A binder for this site on 5-hydroxyisourate hydrolase faces a chemically mixed surface. Its strands and loops place acidic and amide side chains beside small nonpolar patches and exposed backbone, and any polar group that gives up water on binding needs a new partner. The binder here is a nanobody, a single antibody domain with three binding loops, CDR1 to CDR3.

The target sequence is: MADGNGERSHITTHILDTGTGRPASGVKATLEAKTASGWQEIGSGSTDADGRIKNLGPVQVEAGRYRISFETGGYFGKQGTESFFPAVSIDFFVNDVDEHYHVPLLISPFAYSTYRGS

The starting nanobody is: EVQLVESGGGLVQPGGSLRLSCAASGFPFVLYGMSWVRQAPGKGLEWIGRINFAGDTKYNPSLKSLVTISRDNSKNTLYLQMNSLRAEDTATYYCAKSRPVGLSSVGLEGLDYWGQGTTVTVSS

Folding the sequences together gives this model.
């Protein structure tokens, strides 16, 4: 039950470690909005045991351009695993403010992929 | 405690120009859309235009050629530039903060906090 008034973040994410087949826990992520004065942080957090971040950002955002950045290098570094990407940053648009935006990340030490989920 | 304080109003001759300012405090100005609205004496509210947090503007089509809205996030300030002013532009001018929900709409919906207004009089 999401009881900060029962609402979830407008933009959500989920991180899966494809090398282990399990959620990636402890990955720090930062959500930013492209404002007139540059990128501004509008939320942040670290993934929980399910690979998700509660309260990543606002429950409603304006239409615009957004970016989520994930500290994936730190995640693999804690495991002693060599990895190629120090971080992953994903630009995307919110065009219809009445839709939910889920932006998952699939990671391995030398590759990643993303898509618009549900 | 959202606070919006308009300034820069006054008397201007027809054909003149004027820039209004709105000083914002009490919320993260950089993340919110802002609007200008006016009310001529004895008339209803007329939405002038909006600037979103990315700096994109939308205007009332009947006023689009006369106005430019801008923002300076470093000063938490919204601006309205008005050119080629006419007597019919005499009004009290308000700035207003938009709530995030429903911000794809134009006009007066979604405006949750308003300033006290600044008066512009266009007269010979």
């Amino acid at each position: 039950m999401a009881d900060g008034n029962g609402e979830r973040s407008h933009i959500t994410t989920h991180i899966l470690d494809t090398g282990t087949g399990r959620p990636a826990s402890g990955v720090k992520a930062t959500l930013e909005a492209k404002t007139a004065s540059g990128w501004q942080e509008i939320g942040s957090g670290s993934t929980d045991a399910d690979g998700r971040i509660k309260n990543l950002g606002p429950v409603q955002v304006e239409a615009g351009r957004y970016r989520i950045s994930f500290e994936t290098g730190g995640y693999f570094g804690k495991q002693g695993t060599e990895s190629f990407f120090p971080a992953v940053s994903i630009d995307f648009f919110v065009n219809d403010v009445d839709e939910h935006y889920h932006v998952p990340l699939l990671i391995s030490p030398f590759a990643y992929s993303t898509y618009r989920g549900s | 405690e959202v606070q919006l304080v308009e300034s820069g109003g006054g008397l201007v001759q027809p054909g003149g120009s004027l820039r209004l300012s709105c000083a914002a405090s009490g919320f993260p100005f950089v993340l919110y859309g802002m609007s200008w609205v006016r009310q001529a004496p004895g008339k209803g509210l007329e939405w002038i235009g909006r600037i979103n947090f990315a700096g994109d503007t939308k205007y009332n089509p009947s006023l689009k050629s006369l106005v430019t809205i801008s923002r300076d996030n470093s000063k938490n300030t919204l601006y309205l530039q008005m050119n080629s002013l006419r007597a019919e532009d005499t009004a009290t001018y308000y700035c207003a903060k938009s709530r995030p929900v429903g911000l794809s709409s134009v006009g007066l919906e979604g405006l949750d906090y308003w300033g006290q207004g600044t008066t512009v009089t266009v007269s010979s």

All structures and binding effects described here are computed rather than measured. Residues are numbered sequentially along each chain, not by an antibody scheme.

In the starting model, the nanobody's Val30 and Leu31 in CDR1 cover target Thr35, Gln40 and Ile42. Target Glu62 forms a salt bridge with the binder's Arg50 and a hydrogen bond with the backbone of its Gly33. Phe53 of CDR2 lies among several target residues, framework Asn73 hydrogen-bonds to target Ser37, and Pro100 of CDR3 rests on target Gln60. Each trial modifies the best design so far, the current lead, and is compared with it.

Trial 1 makes G102S/L103Q in CDR3, where neither Gly102 nor Leu103 has a lasting contact with the target. The predicted effect is positive, and the variant becomes the current lead. Ser102 now hydrogen-bonds to the backbone of target Val97, while Gln103 grazes target Ala63 and Asn95. The serine hydroxyl offers a plausible explanation, but the two substitutions arrive together, so neither can take the credit alone.

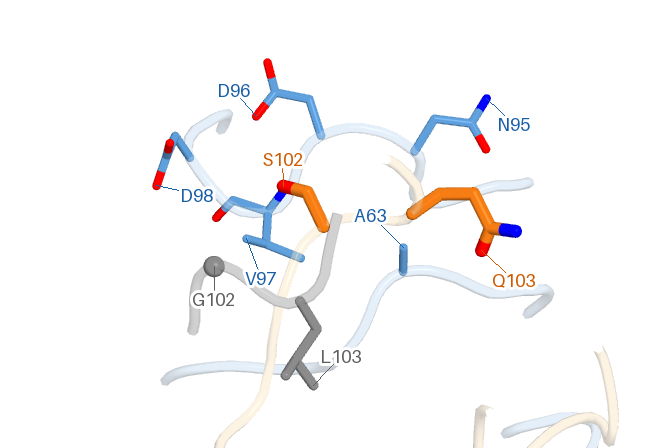
G102S/L103Q is shown near target Ala63, Asn95 and Val97, with old side chains in gray, new ones in orange and target residues in blue. Each close-up shows one of several predicted models, with close polar atoms joined by dashes; the description keeps to bonds found in a majority of the models.

Trial 2, S102W, replaces the serine that bonds to the backbone of target Val97. This is predicted to weaken binding greatly, and Ser102 stays. The variant cannot be placed on the target with confidence. Tryptophan removes the hydroxyl and adds a large ring system, probably more than fits so close to the target loop.

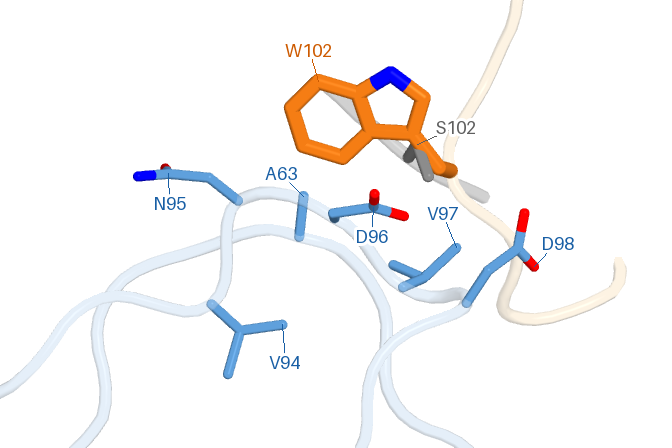
S102W is shown with target Ala63 and the stretch from Val94 to Asp98.

Trial 3 combines Y32R/R50I. The binder's Tyr32, in CDR1, only brushes target Glu62, whereas Arg50, in CDR2, forms the salt bridge to it. The pair is predicted to be tolerated, with no real change, and the current lead is kept. Arg32 also just brushes Glu62, Ile50 makes no stable contact, and the binder's Pro100 loses its packing against target Gln60. The salt bridge may be dispensable, although the new positive charge nearby could be compensating for it.

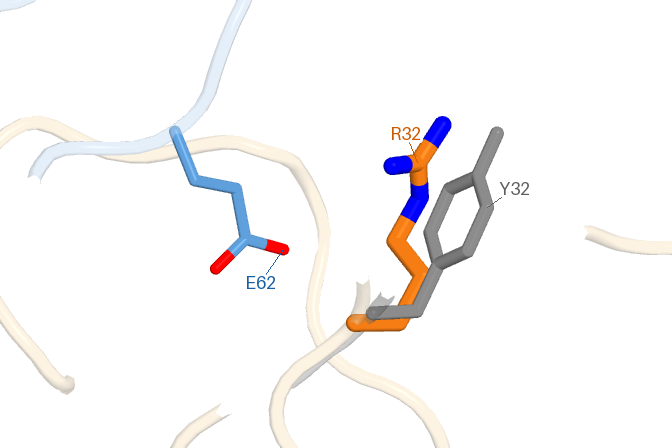
Y32R is shown beside target Glu62.

Trial 4 introduces V101N in CDR3, where the valine's backbone hydrogen-bonds to the backbone of target Ala63. The result is a large predicted loss, so Val101 remains. No reliable bound arrangement emerges. Asparagine could in principle make the same backbone bond, which suggests that valine's branched, nonpolar side chain helps hold the loop in a suitable shape.

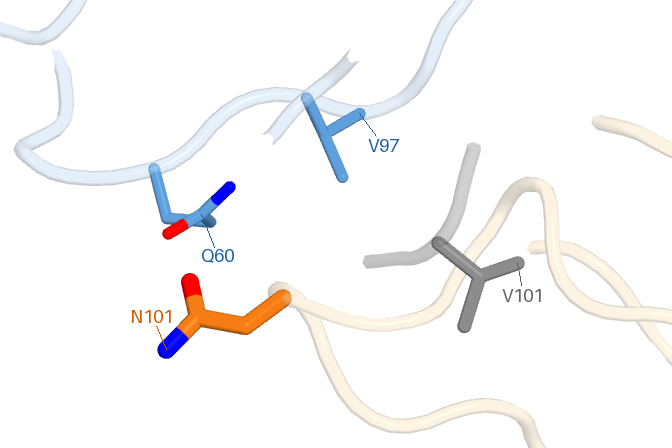
V101N is overlaid on the earlier design's pose, near target Gln60 and Val97.

Trial 5 is F53M in CDR2. Phe53 packs against target Ala33, Lys34, Thr35, Glu62 and Tyr66, and shares a backbone hydrogen bond with target Ala36. The substitution is predicted to be strongly advantageous and is carried forward. Met53 keeps the backbone bond and packs against Ala33, Glu62 and Tyr66. New hydrogen bonds also appear in CDR3, joining the Val101 backbone to target Glu62, Ser102 to target Asp96, and the Gln103 backbone to that of target Asn95. Flexible methionine may let the whole nanobody settle better than a rigid ring does, even though it touches fewer residues itself.

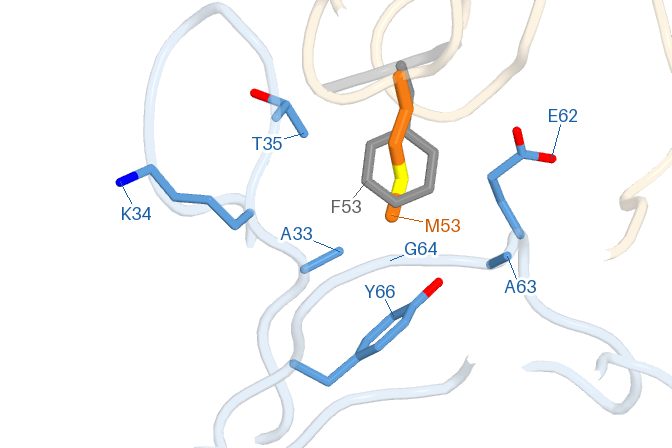
F53M is shown among target Ala33, Lys34, Thr35, Glu62 and Tyr66.

Trial 6 pairs L31A/M53T. The binder's Leu31 lies against target Gln40 and Ile42, and Met53 makes the contacts just described. Together they are predicted to be very damaging, and neither is adopted. The modelled complex becomes uncertain. Both replacements are shorter and probably leave nonpolar surface uncovered, though their shares of the loss cannot be separated.

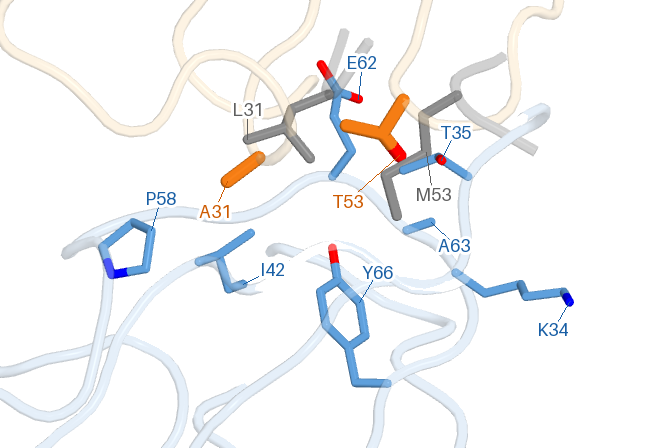
L31A/M53T is shown with target Thr35, Ile42, Glu62 and Tyr66.

Trial 7, D56E, lengthens a CDR2 aspartate that has no persistent target contact. It is predicted to be harmless but brings no clear benefit, so Asp56 is retained. Glu56 likewise finds no partner, as might be expected when the charge is conserved at a position away from the interface.

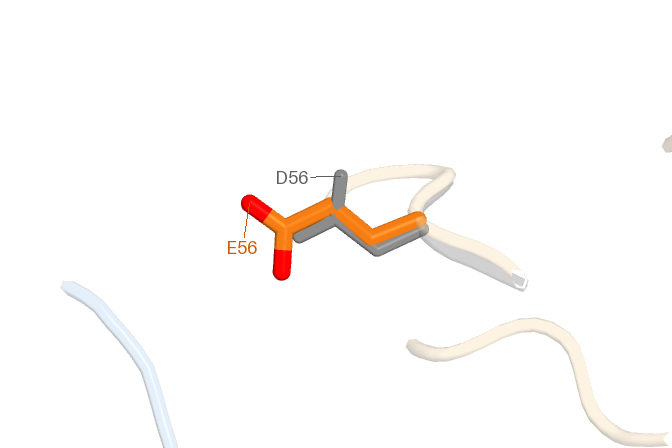
D56E is shown with no target residue close enough to draw.

Trial 8 makes L31Y, exchanging the CDR1 leucine that rests on target Gln40 and Ile42. The predicted effect is strongly negative, and the leucine stays. There is no trustworthy pose from which to read new contacts. Tyrosine is longer, flatter and more polar, so this result, taken with the earlier alanine variant, suggests a patch suited to a medium-sized aliphatic side chain.

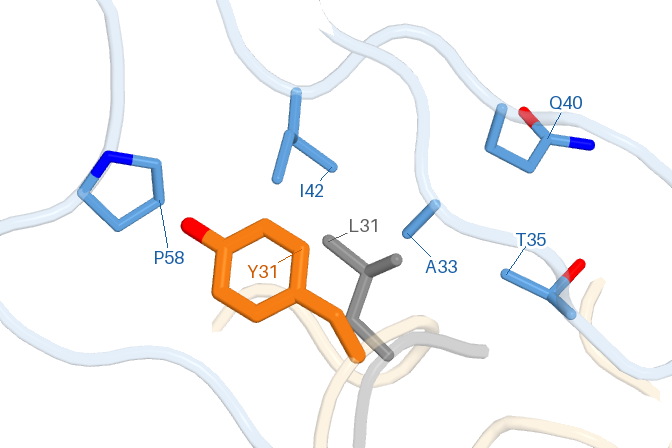
L31Y is shown near target Thr35, Gln40 and Ile42.

Trial 9 tests A54Y in CDR2, where alanine lightly touches target Lys34, Thr35 and Ala36. Binding is predicted to weaken sharply, leaving the current lead unchanged. The variant has no well-defined position on the target. A likely reason is that the ring crowds the segment where the neighbouring Met53 makes its backbone bond.

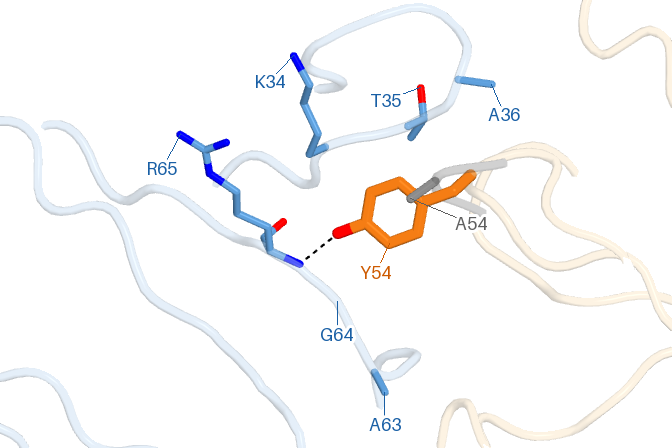
A54Y is shown with target Lys34, Thr35, Ala36 and Arg65.

Trial 10 brings in two acidic residues with L31D/N52E. The binder's Leu31 covers target Gln40 and Ile42, while Asn52 in CDR2 has only a glancing contact with target Glu62. The combination is predicted to be very harmful and is set aside. No convincing complex is obtained. Aspartate would be a poor partner for nonpolar Ile42, and glutamate could repel Glu62. Either or both may be responsible.

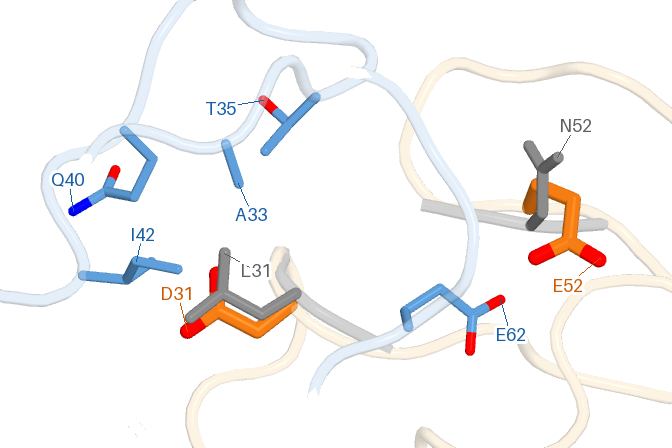
L31D/N52E is overlaid on the earlier design's pose, near target Gln40, Ile42 and Glu62.

Trial 11, S104G, removes the side chain of a CDR3 serine with no steady hold on the target. There is a predicted gain, and Gly104 joins the current lead. The glycine makes no stable contact either, but the binder's Met53 now also packs against target Thr35. Local contacts do not explain the result. Glycine may allow a backbone conformation that helps the nanobody seat itself.

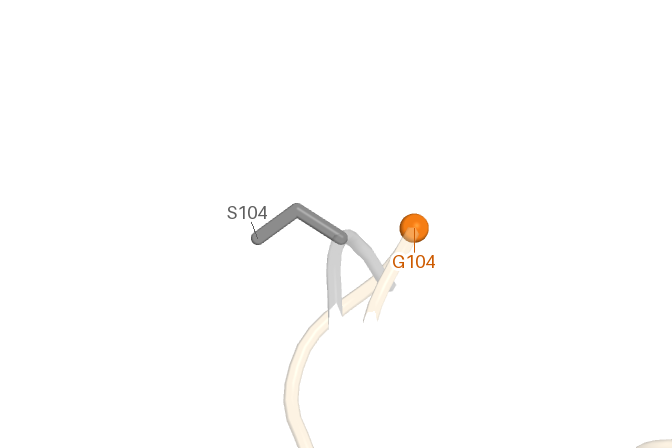
S104G is shown without target residues, as none lies close enough.

Trial 12 changes CDR1 and CDR3 together with V30K/P100T. Val30 sits against target Thr35 and Gln40, and Pro100 against target Gln60 and Val61. A large loss is predicted, so both original residues remain. The variant's placement is unreliable. Lysine puts a long, charged side chain at a compact packing site, and threonine gives up proline's backbone restraint, so either could contribute.

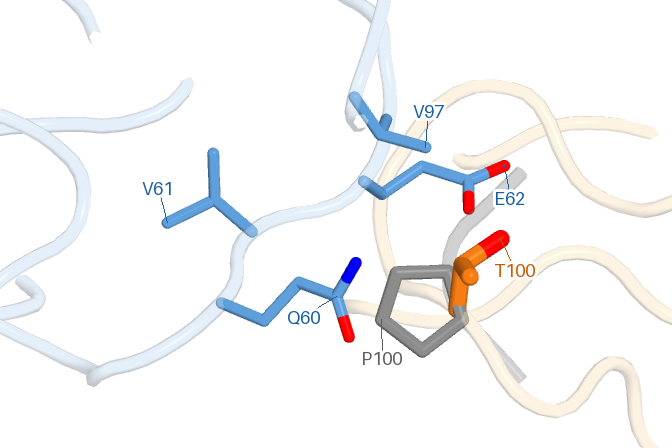
P100T is overlaid on the earlier design's pose, beside target Gln60, Val61, Glu62 and Val97.

Trial 13 makes V101I/S102G in CDR3. The Val101 backbone hydrogen-bonds to target Glu62 and Ala63, while Ser102 bonds to target Asp96 and the backbone of target Val97. The predicted effect is negative, and the pair is not kept. Ile101 and Gly102 only skim the target, without those bonds. The binder's Gln103 also loses its backbone bond and packing with target Asn95, and leans on target Ala63 instead. The missing hydroxyl, the extra bulk at position 101, or both appear to shift this stretch of the loop.

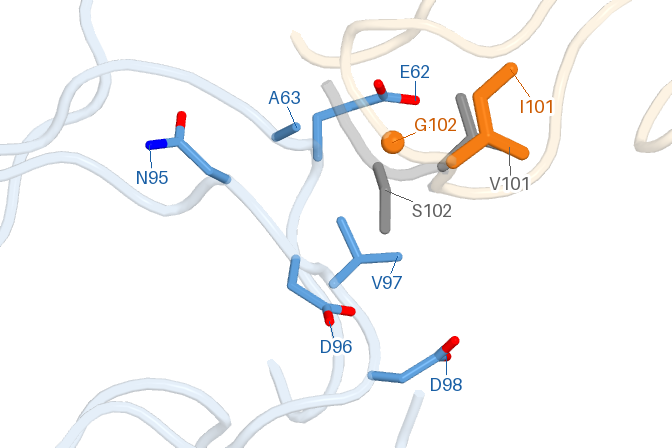
V101I/S102G is shown with target Glu62, Ala63, Asn95, Asp96 and Val97.

Trial 14, P100Q/V101A, alters the CDR3 proline that contacts target Gln60 and Val61 and the valine whose backbone bonds to target Glu62 and Ala63. It is predicted to be highly damaging, and the current lead stands. New contacts cannot be assigned with confidence. Losing both the proline ring and the valine branch may leave the loop too loose to present its backbone.

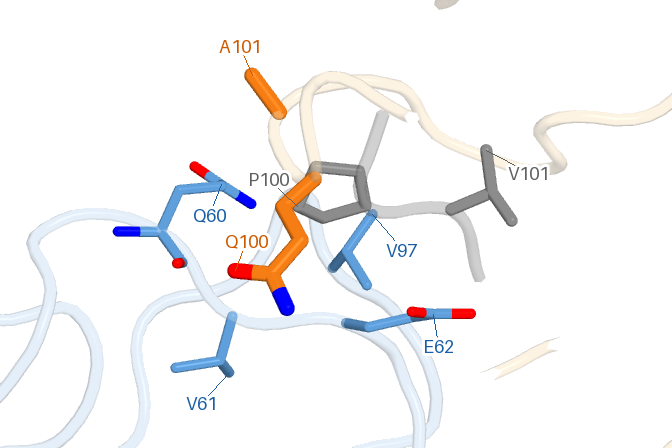
P100Q/V101A is shown near target Gln60, Val61, Glu62 and Val97.

Trial 15 applies P100Y/V101Y to the same two binder residues, which lie along target Gln60 to Ala63. This is predicted to weaken binding severely, and it is discarded. The model gives no dependable bound pose. Two aromatic rings probably cannot fit where the backbones approach so closely, and the proline's restraint is again missing.

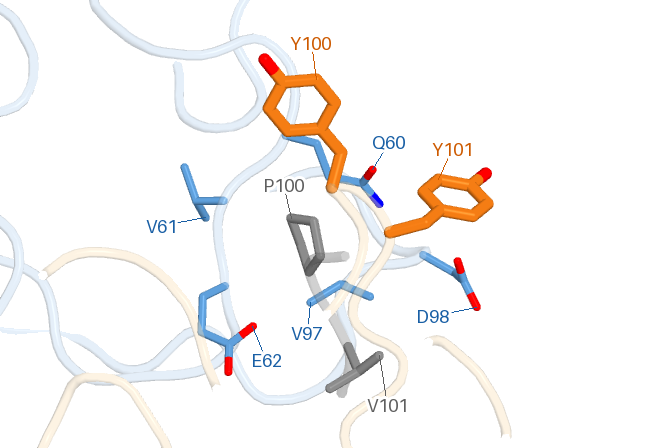
P100Y/V101Y is overlaid on the earlier design's pose, near target Gln60, Glu62, Val97 and Asp98.

Trial 16 is G33N in CDR1, where the current lead's glycine only just reaches target Glu62. The predicted effect is strongly negative, so Gly33 is kept. Asn33 packs against Glu62 and hydrogen-bonds to it through both backbone and side chain, while the binder's Arg50 loses its salt bridge. Added contacts evidently do not guarantee a better design. Since trial 3 loses the same bridge without a net penalty, the contacts do not fully explain this result, and crowding or the cost of burying polar groups may contribute.

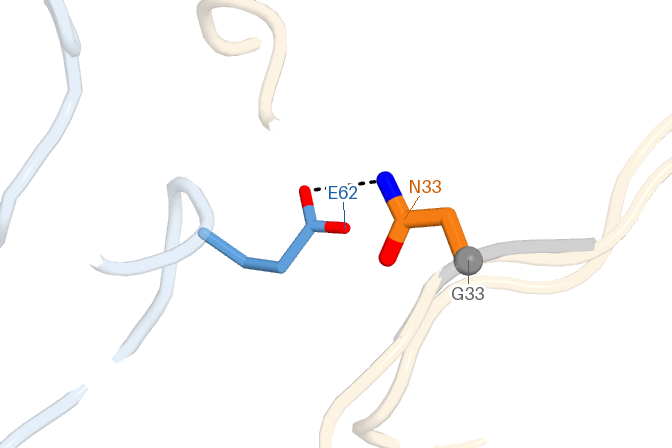
G33N is shown beside target Glu62.

The best design overall carries F53M/G102S/L103Q/S104G. Its interface is modelled with confidence, and it represents a large predicted gain over the start.

Its sequence is: EVQLVESGGGLVQPGGSLRLSCAASGFPFVLYGMSWVRQAPGKGLEWIGRINMAGDTKYNPSLKSLVTISRDNSKNTLYLQMNSLRAEDTATYYCAKSRPVSQGSVGLEGLDYWGQGTTVTVSS

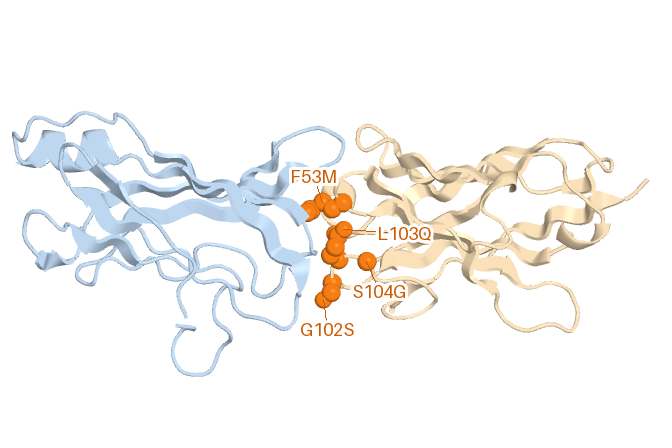
The whole final complex is shown with the target in pale blue, the binder in pale orange and the side chains that differ from the start as orange spheres.

For this target, the predictions favor modestly sized nonpolar side chains combined with close hydrogen bonding to the backbone. In CDR1, Val30 and Leu31 cover target Thr35, Gln40 and Ile42. In CDR2, flexible methionine is preferred to phenylalanine at position 53, where it packs against target Ala33, Thr35, Glu62 and Tyr66 and pairs its backbone with Ala36. The framework adds Arg71 against target Ala36 and Asn73 bonded to target Ser37. The binder's Arg50 pairs with target Glu62, although that bridge may be replaceable.

In CDR3, the favored arrangement is a rigid Pro100 on target Gln60 and Val61, a compact, branched Val101 presenting its backbone to target Glu62 and Ala63, and a small hydroxyl-bearing Ser102 reaching target Asp96 and Val97. Gln103 lies along target Asn95, followed by glycine at binder position 104.

The predictions argue most directly against large aromatic residues at binder positions 31, 54 and 102, and against asparagine at 33 and 101. With less certainty, because the substitutions come in pairs, they also discourage shortening the side chains at 31 and 53, adding charge at 30, 31 or 52, and replacing Pro100.